Engineer: The surface this binder covers is a largely hydrophobic stretch of beta strands, with some polar and charged side chains, on a pyridoxamine 5'-phosphate oxidase-like protein from Labedaea rhizosphaerae.

The target sequence is: MLAKTEMADLPAAECYRLLRSLSIGRLVFTEDALPSIRLVNYQLVRGEVVLRLGPSRWVSRLDGAVVAFEADQVDEQTHTGWSVIATGRARIETDIDRLAELLSPMTRPWAPGRRDTVLCIDVQTITGLGIKIAA

The starting minibinder, 88 residues long, is: STRAEVYRRLASMLRAGASADELFAALRQAAAEVDDSDLRQMLALVEGVEMIHSSRDGPFRNPPLRQVFRALAGVFMTPEEKRRLRAQ

Predicted starting complex, target first:
């Protein structure tokens, strides 16, 4: 009953355009030699995937680590859509001037005493897959 | 086996149309044979990406491992290794 689908690799410019269209994705990292996955809010800032995360032990261990980031939009009825994977090294941003620049597009007033860690993924590779109904 | 030999073997398997199960098995074996933390990290990250896609129905259930391999290899490979792999 499903219509035939057609798969295509997406060019990098399209991958970045698609990432800019959403604000929720999945961070994939290694924890004790095992994969771990977290649903995260993100924003694409100057070609980096920027996450504002609550302080926790797993976040502090990601400074310098290789991670993957995935975002997708899939129609469960037609099984069409797209998936984009960005990979690179993550860093915790601590420089106050850099934080001000990175957080400007994400401007949100924070309650006093709240502390977030800003994790930036230096996107070193980006790939995407599109699936659509064949003509 | 060296890490460069591992990447070339995996690329050859991709060109030959190896299944996702075959590619994962080869990567697991390579990570066990070569004491290289990058290969172990690559394995864990590939497994994590596959876990995201394995929850889907239809074509996204079996994501193209070429896409996943290329994405992660680009992070771990030196610029010279990337040039040699692309030229093949």
């Amino acid at each position: 009953m499903l219509a035939k689908t057609e798969m295509a690799d997406l060019p990098a410019a399209e991958c970045y355009r698609l990432l800019r269209s959403l604000s929720i994705g999945r961070l994939v990292f290694t924890e004790d030699a095992l994969p771990s996955i977290r649903l995260v809010n993100y924003q694409l800032v100057r070609g980096e995937v920027v996450l504002r995360l609550g302080p926790s032990r797993w976040v502090s261990r990601l400074d310098g680590a290789v991670v993957a980031f995935e975002a997708d939009q899939v129609d469960e009825q037609t099984h069409t859509g797209w998936s984009v994977i960005a990979t690179g090294r993550a860093r915790i941003e601590t420089d106050i001037d850099r934080l001000a620049e990175l957080l400007s597009p994400m401007t949100r007033p924070w309650a006093p005493g709240r502390r977030d860690t800003v994790l930036c993924i230096d996107v070193q590779t980006i790939t995407g897959l599109g699936i659509k109904i064949a003509a | 086996s060296t890490r460069a030999e591992v990447y070339r073997r995996l690329a050859s398997m991709l060109r030959a149309g190896a299944s996702a199960d075959e590619l994962f098995a080869a990567l697991r074996q390579a990570a066990a044979e070569v004491d290289d933390s990058d290969l172990r990290q690559m394995l864990a990250l590939v497994e994590g990406v596959e876990m995201i896609h394995s929850s889907r129905d239809g074509p996204f259930r079996n994501p193209p491992l070429r896409q996943v391999f290329r994405a992660l290899a680009g992070v771990f490979m030196t610029p010279e290794e990337k040039r040699r792999l692309r030229a093949q």

Analyst: The binder lays its third and fourth helices, and the loop between them, across those strands. Every structure and binding outcome here is a computer prediction, not a measurement. Each candidate is built on the baseline, the best design so far, and compared with it.

Engineer: Binder A71, in helix 4, just grazes target T87 and T125. Give me a call on A71→S: keep, cut, or indifferent?

Analyst: Indifferent; predicted binding is about flat, so alanine stays. Serine rests on target T87 and hydrogen-bonds to T127 and the backbone of T125. Those bonds may only repay the cost of taking a hydroxyl out of water.

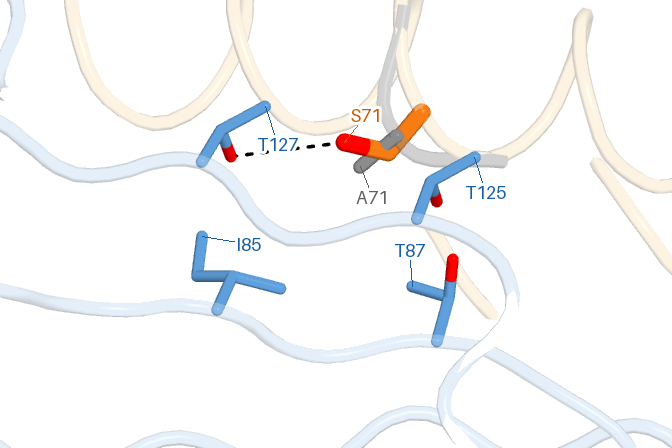
Binder A71→S beside target T87, T125 and T127, with the old side chain gray, the new one orange and target residues blue. Each close-up shows one of several predicted models, with close polar atoms joined by dashes; only those that persist from model to model count as bonds in the text.

Engineer: Binder R56, in the loop, forms salt bridges with target D72 and E76 but sits near the like-charged R26. Verdict on R56→W?

Analyst: Detrimental, as predicted binding goes, so arginine stays. Tryptophan lies against target D72, V74 and S83. It removes the repulsion, but the lost salt bridges are probably worth more.

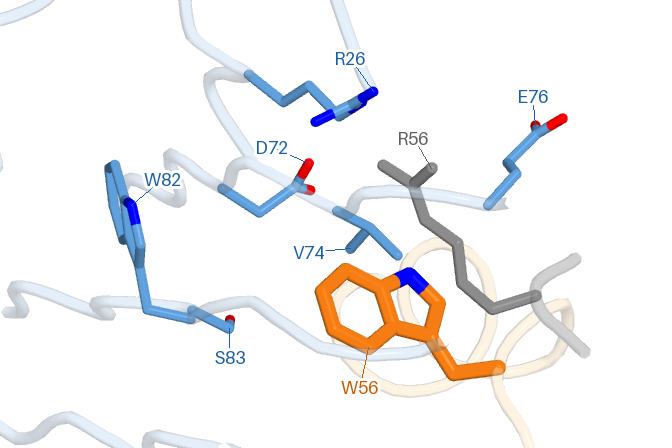
Binder R56→W with target R26, D72, V74, E76 and S83.

Engineer: Binder F60, in helix 4, nestles among target V74, G81, W82, S83, L129 and I131. How would you describe the impact of F60→Y on binding?

Analyst: Negative, most likely, and the prediction gives no reliable bound arrangement. The added hydroxyl may be hard to accommodate in this mostly nonpolar site. Phenylalanine remains.

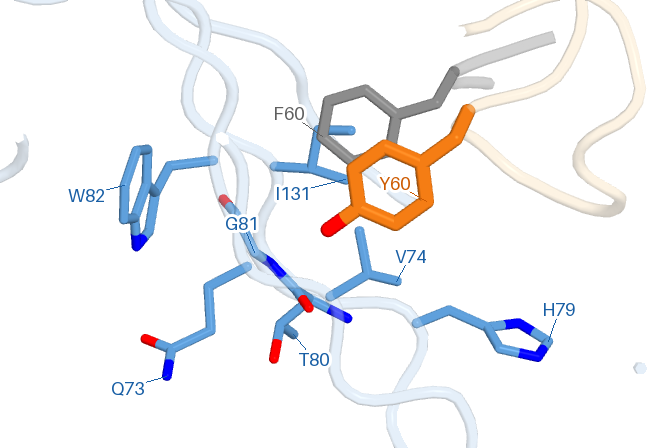
Binder F60→Y with target V74, G81, W82 and I131.

Engineer: Binder Q41, in helix 3, brushes target T30 and V66. Keep, cut, or indifferent on Q41→S?

Analyst: Indifferent; computed binding hardly moves, and the baseline stands. Serine only skims target T30, suggesting that neither side chain contributes much.

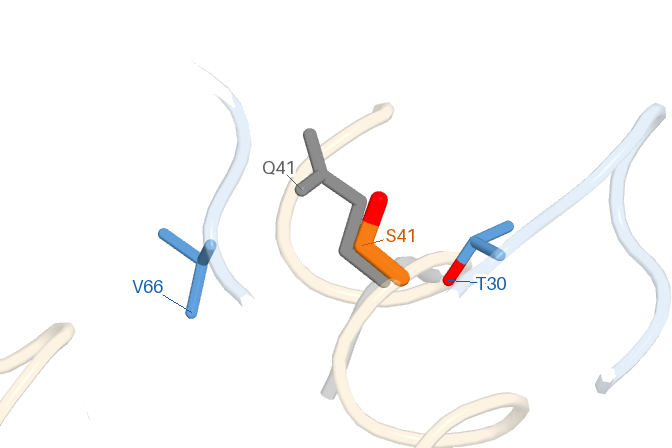
Binder Q41→S with target T30 and V66.

Engineer: In binder helix 3, L45 sits against target V28, F29 and V66, while binder E47 hardly reaches target P35. Verdict on L45→F with E47→H?

Analyst: Strongly detrimental in the prediction, so both are dropped. The candidate has no dependable placement on the target. A rigid ring may crowd the leucine's site, but I cannot separate that from replacing the glutamate.

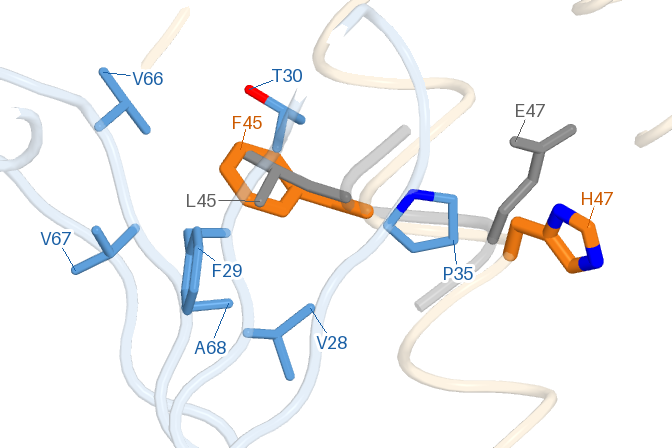
Binder L45→F and E47→H with target V28, F29, P35 and V66.

Engineer: Binder P64, in helix 4, leans on target L129. How would you describe the impact of P64→I?

Analyst: Positive for predicted binding, and this becomes the baseline. Isoleucine touches target S83 as well as L129. Elsewhere, binder H53 gains a hydrogen bond to target E70 and binder Q67 to the backbone of target G128, while binder R56 loses its bridge to target E76. Isoleucine probably fills the space better, and it restores the backbone NH that proline lacks.

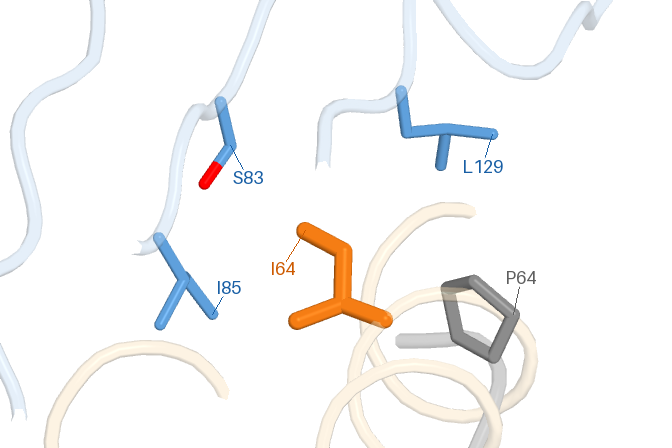
Binder P64→I with target S83, I85 and L129.

Engineer: Binder F76, in helix 4, covers target V66. Give me a call on F76→L.

Analyst: Cut; predicted binding worsens sharply, and no trustworthy complex emerges. Leucine is hydrophobic too, so the ring's shape or reach may be what matters.

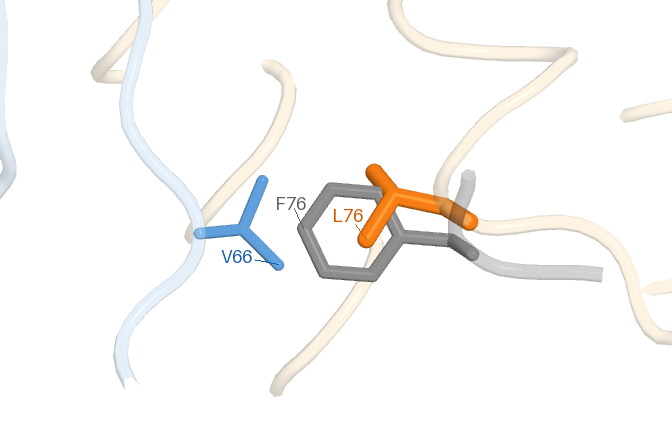
Binder F76→L with target V66.

Engineer: In helix 3, binder Q41 grazes target T30, and binder V49 lightly meets target V28, A68 and I85. Verdict on Q41→T with V49→I?

Analyst: Beneficial in the prediction; both enter the baseline. Threonine settles on target T30 and isoleucine on target I85, while binder L45 gains contact with target V67. These branched side chains seem to tighten loose packing, though neither earns the credit alone.

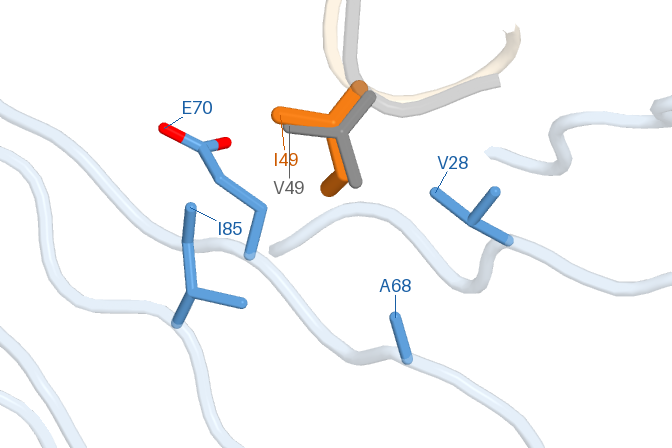
Binder V49→I with target V28, A68, E70 and I85.

Engineer: Binder I52, in helix 3, lies against target R26, I37 and E70. Binder P63, in helix 4, contacts target M7 and L129. What is the impact of I52→H with P63→F?

Analyst: Strongly negative for predicted binding, so neither is kept. Histidine hydrogen-bonds to target R26, E70 and D72, and phenylalanine keeps proline's partners. However, binder M51 loses target P35 and I37, and binder H53 loses its bond to target E70. The new polar bonds may not repay the disturbed packing, though either change could be responsible.

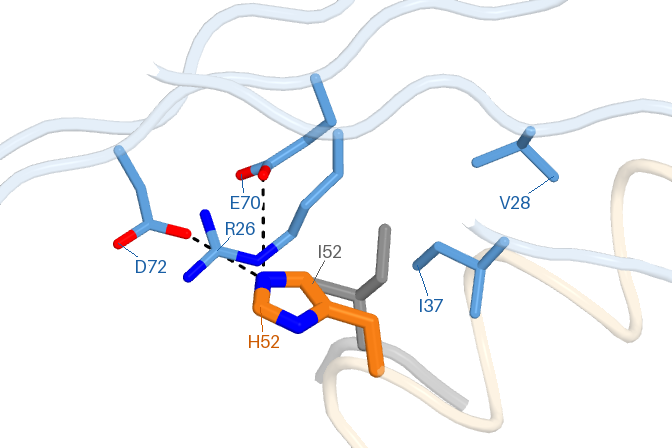
Binder I52→H with target R26, I37, E70 and D72.

Engineer: Binder I64 rests on target S83 and L129. Keep, cut, or indifferent on I64→F?

Analyst: Cut; modelled binding is far worse. The ring adds target I131, but binder P59 loses that residue, and binder F60 loses target V74 and G81 while gaining M7. The extra bulk probably displaces its neighbors.

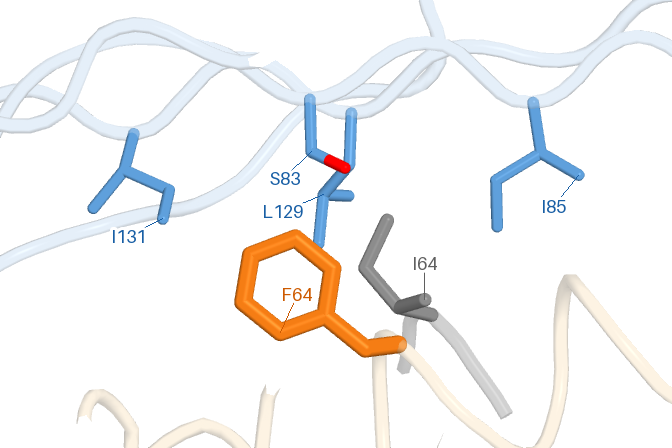
Binder I64→F with target S83, L129 and I131.

Engineer: Binder R70, in helix 4, has no lasting contact with the target. Verdict on R70→L?

Analyst: Detrimental by prediction, so arginine stays. Leucine finds no partner either. Binder F60 loses target S83 and binder R56 regains its bridge to target E76, but these shifts don't clearly explain the result.

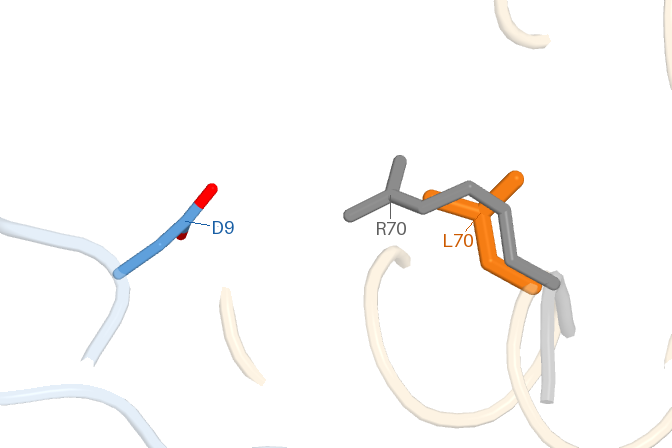
Binder R70→L with target D9.

Engineer: Binder L45 now contacts target V28, F29, T30, V66 and V67. In helix 4, binder P63 meets target M7 and L129, binder A71 skims target T87, T125 and T127, and binder V75 sits on target V66 and Q124. How would you describe the combined impact of L45→R, P63→Q, A71→F and V75→I?

Analyst: Very negative, most likely, with no convincing complex predicted; all are discarded. Burying arginine's charge in a hydrophobic patch is a plausible cause, but the other changes could contribute.

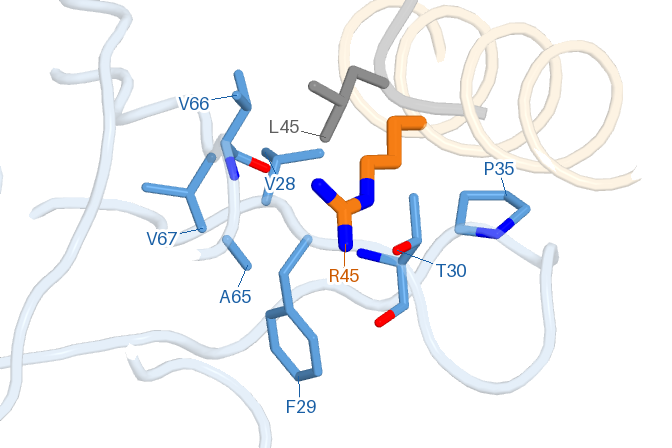
Binder L45→R, laid onto the earlier design's pose, with target V28, F29, T30, V66 and V67.

Engineer: Binder Q67, in helix 4, lies on target T127 and hydrogen-bonds to D9 and the backbone of G128. Your call on Q67→R?

Analyst: Keep; predicted binding improves, giving a new baseline. Arginine stays on target T127, gives up the backbone bond and forms a salt bridge with D9. Binder F60 also gains target T80. Pairing opposite charges probably supplies the benefit.

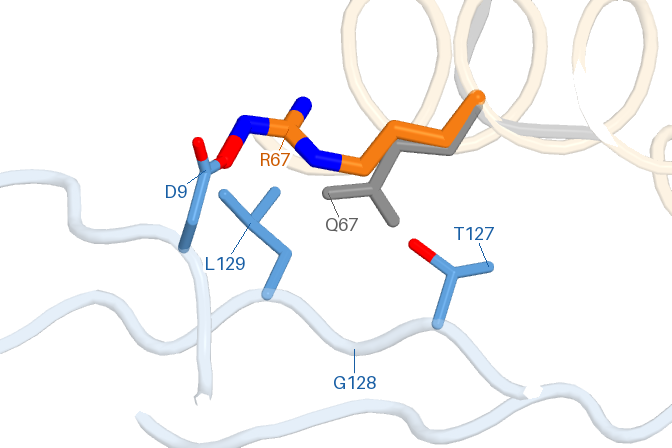
Binder Q67→R with target D9, T127 and G128.

Engineer: Binder R67 has that hold on target D9 and T127, and binder L72, in the same helix, presses on target T87. Verdict on R67→Q with L72→N?

Analyst: Severely detrimental, as computed; the baseline holds. Glutamine hydrogen-bonds to target D9, asparagine only brushes target T87 and T125, and binder I64 loses target S83. Undoing the salt bridge should cost something, but so large a drop suggests that leucine's packing matters too.

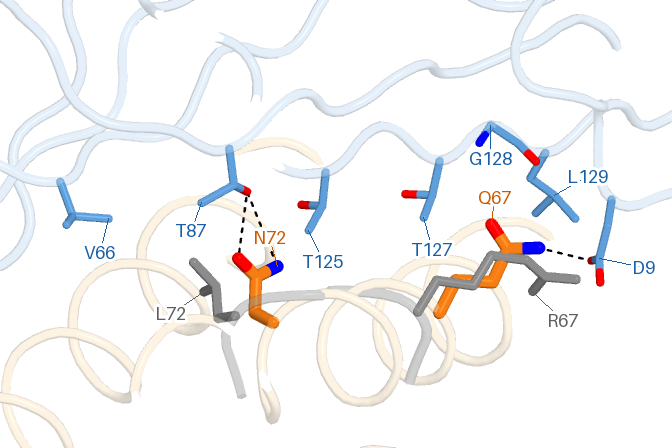
Binder R67→Q and L72→N with target D9, T87, T125 and T127.

Engineer: Binder H53, in helix 3, hydrogen-bonds to target S83, and binder D57, in the loop, grazes target H79. Binder P63 contacts target M7 and L129, and binder A71 now rests on target T125. What is the impact of H53→Q, D57→S, P63→A and A71→S together?

Analyst: Positive for expected binding, and all join the baseline. Glutamine keeps the bond to target S83, binder S57 has no stable partner, alanine retains target M7, and binder S71 stays on target T125. Binder R67 gains a hydrogen bond to target T127, while nearby packing shows both gains and losses. The helices may seat better, but no single change can be credited, and A71→S alone is neutral on the starting design.

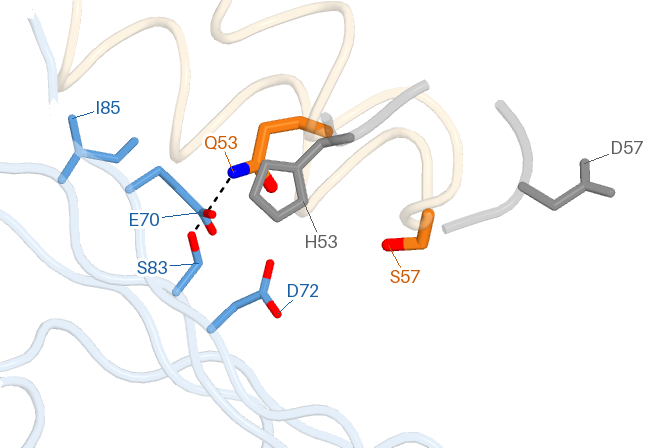
Binder H53→Q and D57→S with target E70, D72, S83 and I85.

Engineer: Binder F76 still covers target V66. Keep, cut, or indifferent on F76→A?

Analyst: Cut; predicted binding worsens. Alanine makes no sustained contact, probably because it is too short. The drop is milder than with leucine on an earlier baseline, so size alone doesn't explain this position.

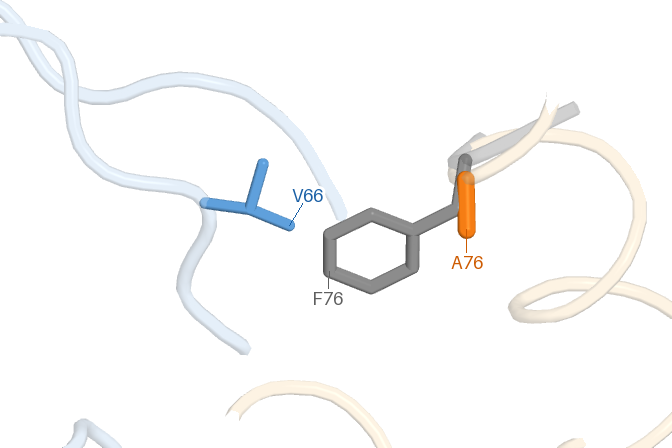
Binder F76→A with target V66.

Engineer: Binder Q53 bonds to target S83, with binder F76 on target V66. Verdict on Q53→H plus F76→Y?

Analyst: Detrimental in the prediction; neither carries forward. Histidine preserves the bond, but tyrosine scarcely meets target V66. Binder A44 also loses target T30, and binder I49 loses target A68. The hydroxyl may shift the ring off its nonpolar partner, although the histidine could share the blame.

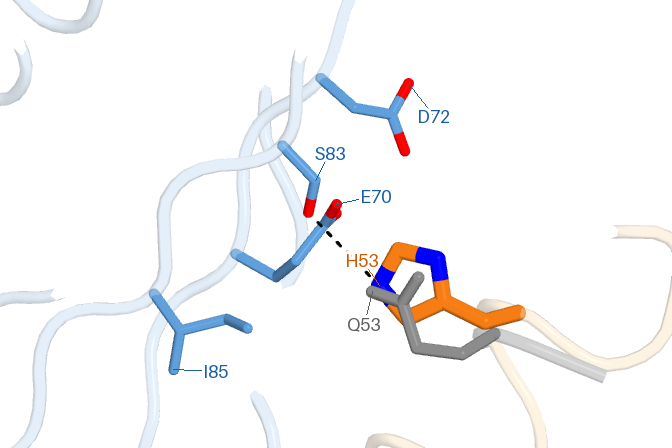
Binder Q53→H with target E70, D72, S83 and I85.

Engineer: Binder G48, in helix 3, lightly touches target V28, P35 and I37, and binder A63 sits on target M7. How would you describe the impact of G48→Y with A63→S?

Analyst: Strongly negative for predicted binding, with no credible docked arrangement, so both are rejected. Glycine probably lets the helix approach too closely for a tyrosine to fit, though the serine's effect isn't isolated.

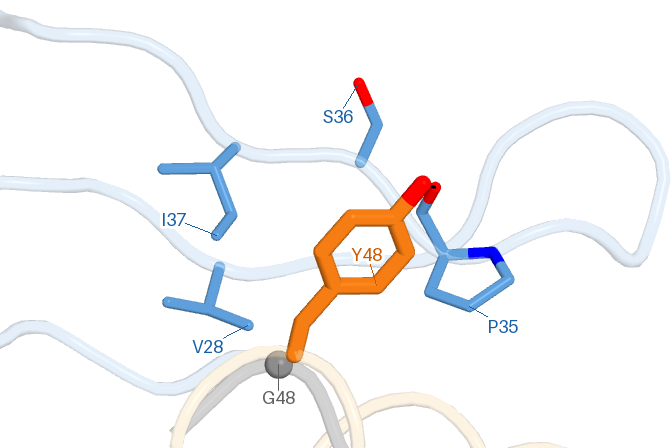
Binder G48→Y with target V28, P35, S36 and I37.

Engineer: Which design comes out best overall?

Analyst: The one carrying Q41→T, V49→I, H53→Q, D57→S, P63→A, P64→I, Q67→R and A71→S. Its predicted binding is far better than the starting design's, and its interface is modelled with confidence.

Its sequence is: STRAEVYRRLASMLRAGASADELFAALRQAAAEVDDSDLRTMLALVEGIEMIQSSRSGPFRNAILRRVFRSLAGVFMTPEEKRRLRAQ

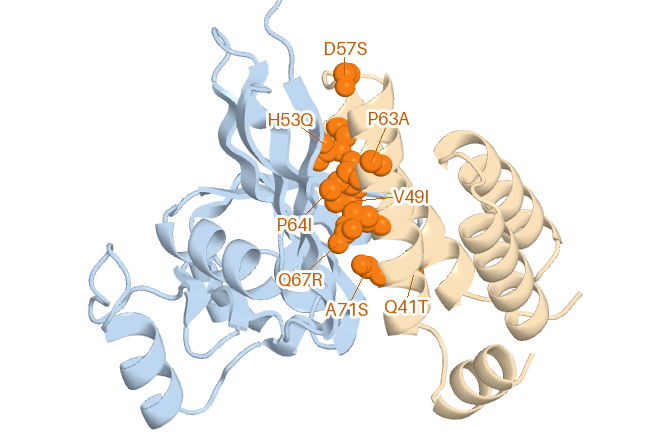
The whole final complex, with the target pale blue, the binder pale orange and side chains that differ from the start as orange spheres.

Engineer: So what does this target want from a binder?

Analyst: The predictions favor closely fitted hydrophobic side chains along both helices. In helix 3, binder L45 covers target V28, F29, V66 and V67, binder I49 meets target A68 and I85, and binder I52 lies on target R26, I37 and E70. In helix 4, binder I64 fits target I85 and L129, and binder L72 covers target T87. Phenylalanine is preferred at binder position 60, against target M7, L129 and I131, and at position 76, against target V66.

Around that core, they favor matched polar partners: binder R56 with target D72, binder R67 with target D9, and a hydrogen bond from binder position 53 to target S83.

They disfavor tryptophan at binder position 56, tyrosine at 60, phenylalanine at 64, smaller side chains at 76 and, for unclear reasons, leucine at 70. Bulk at 45 or 48, charge at 45, and polar residues at 52 or 72 also look risky, though that evidence comes from combined changes. An added contact seems to help little when it disturbs the packing around it.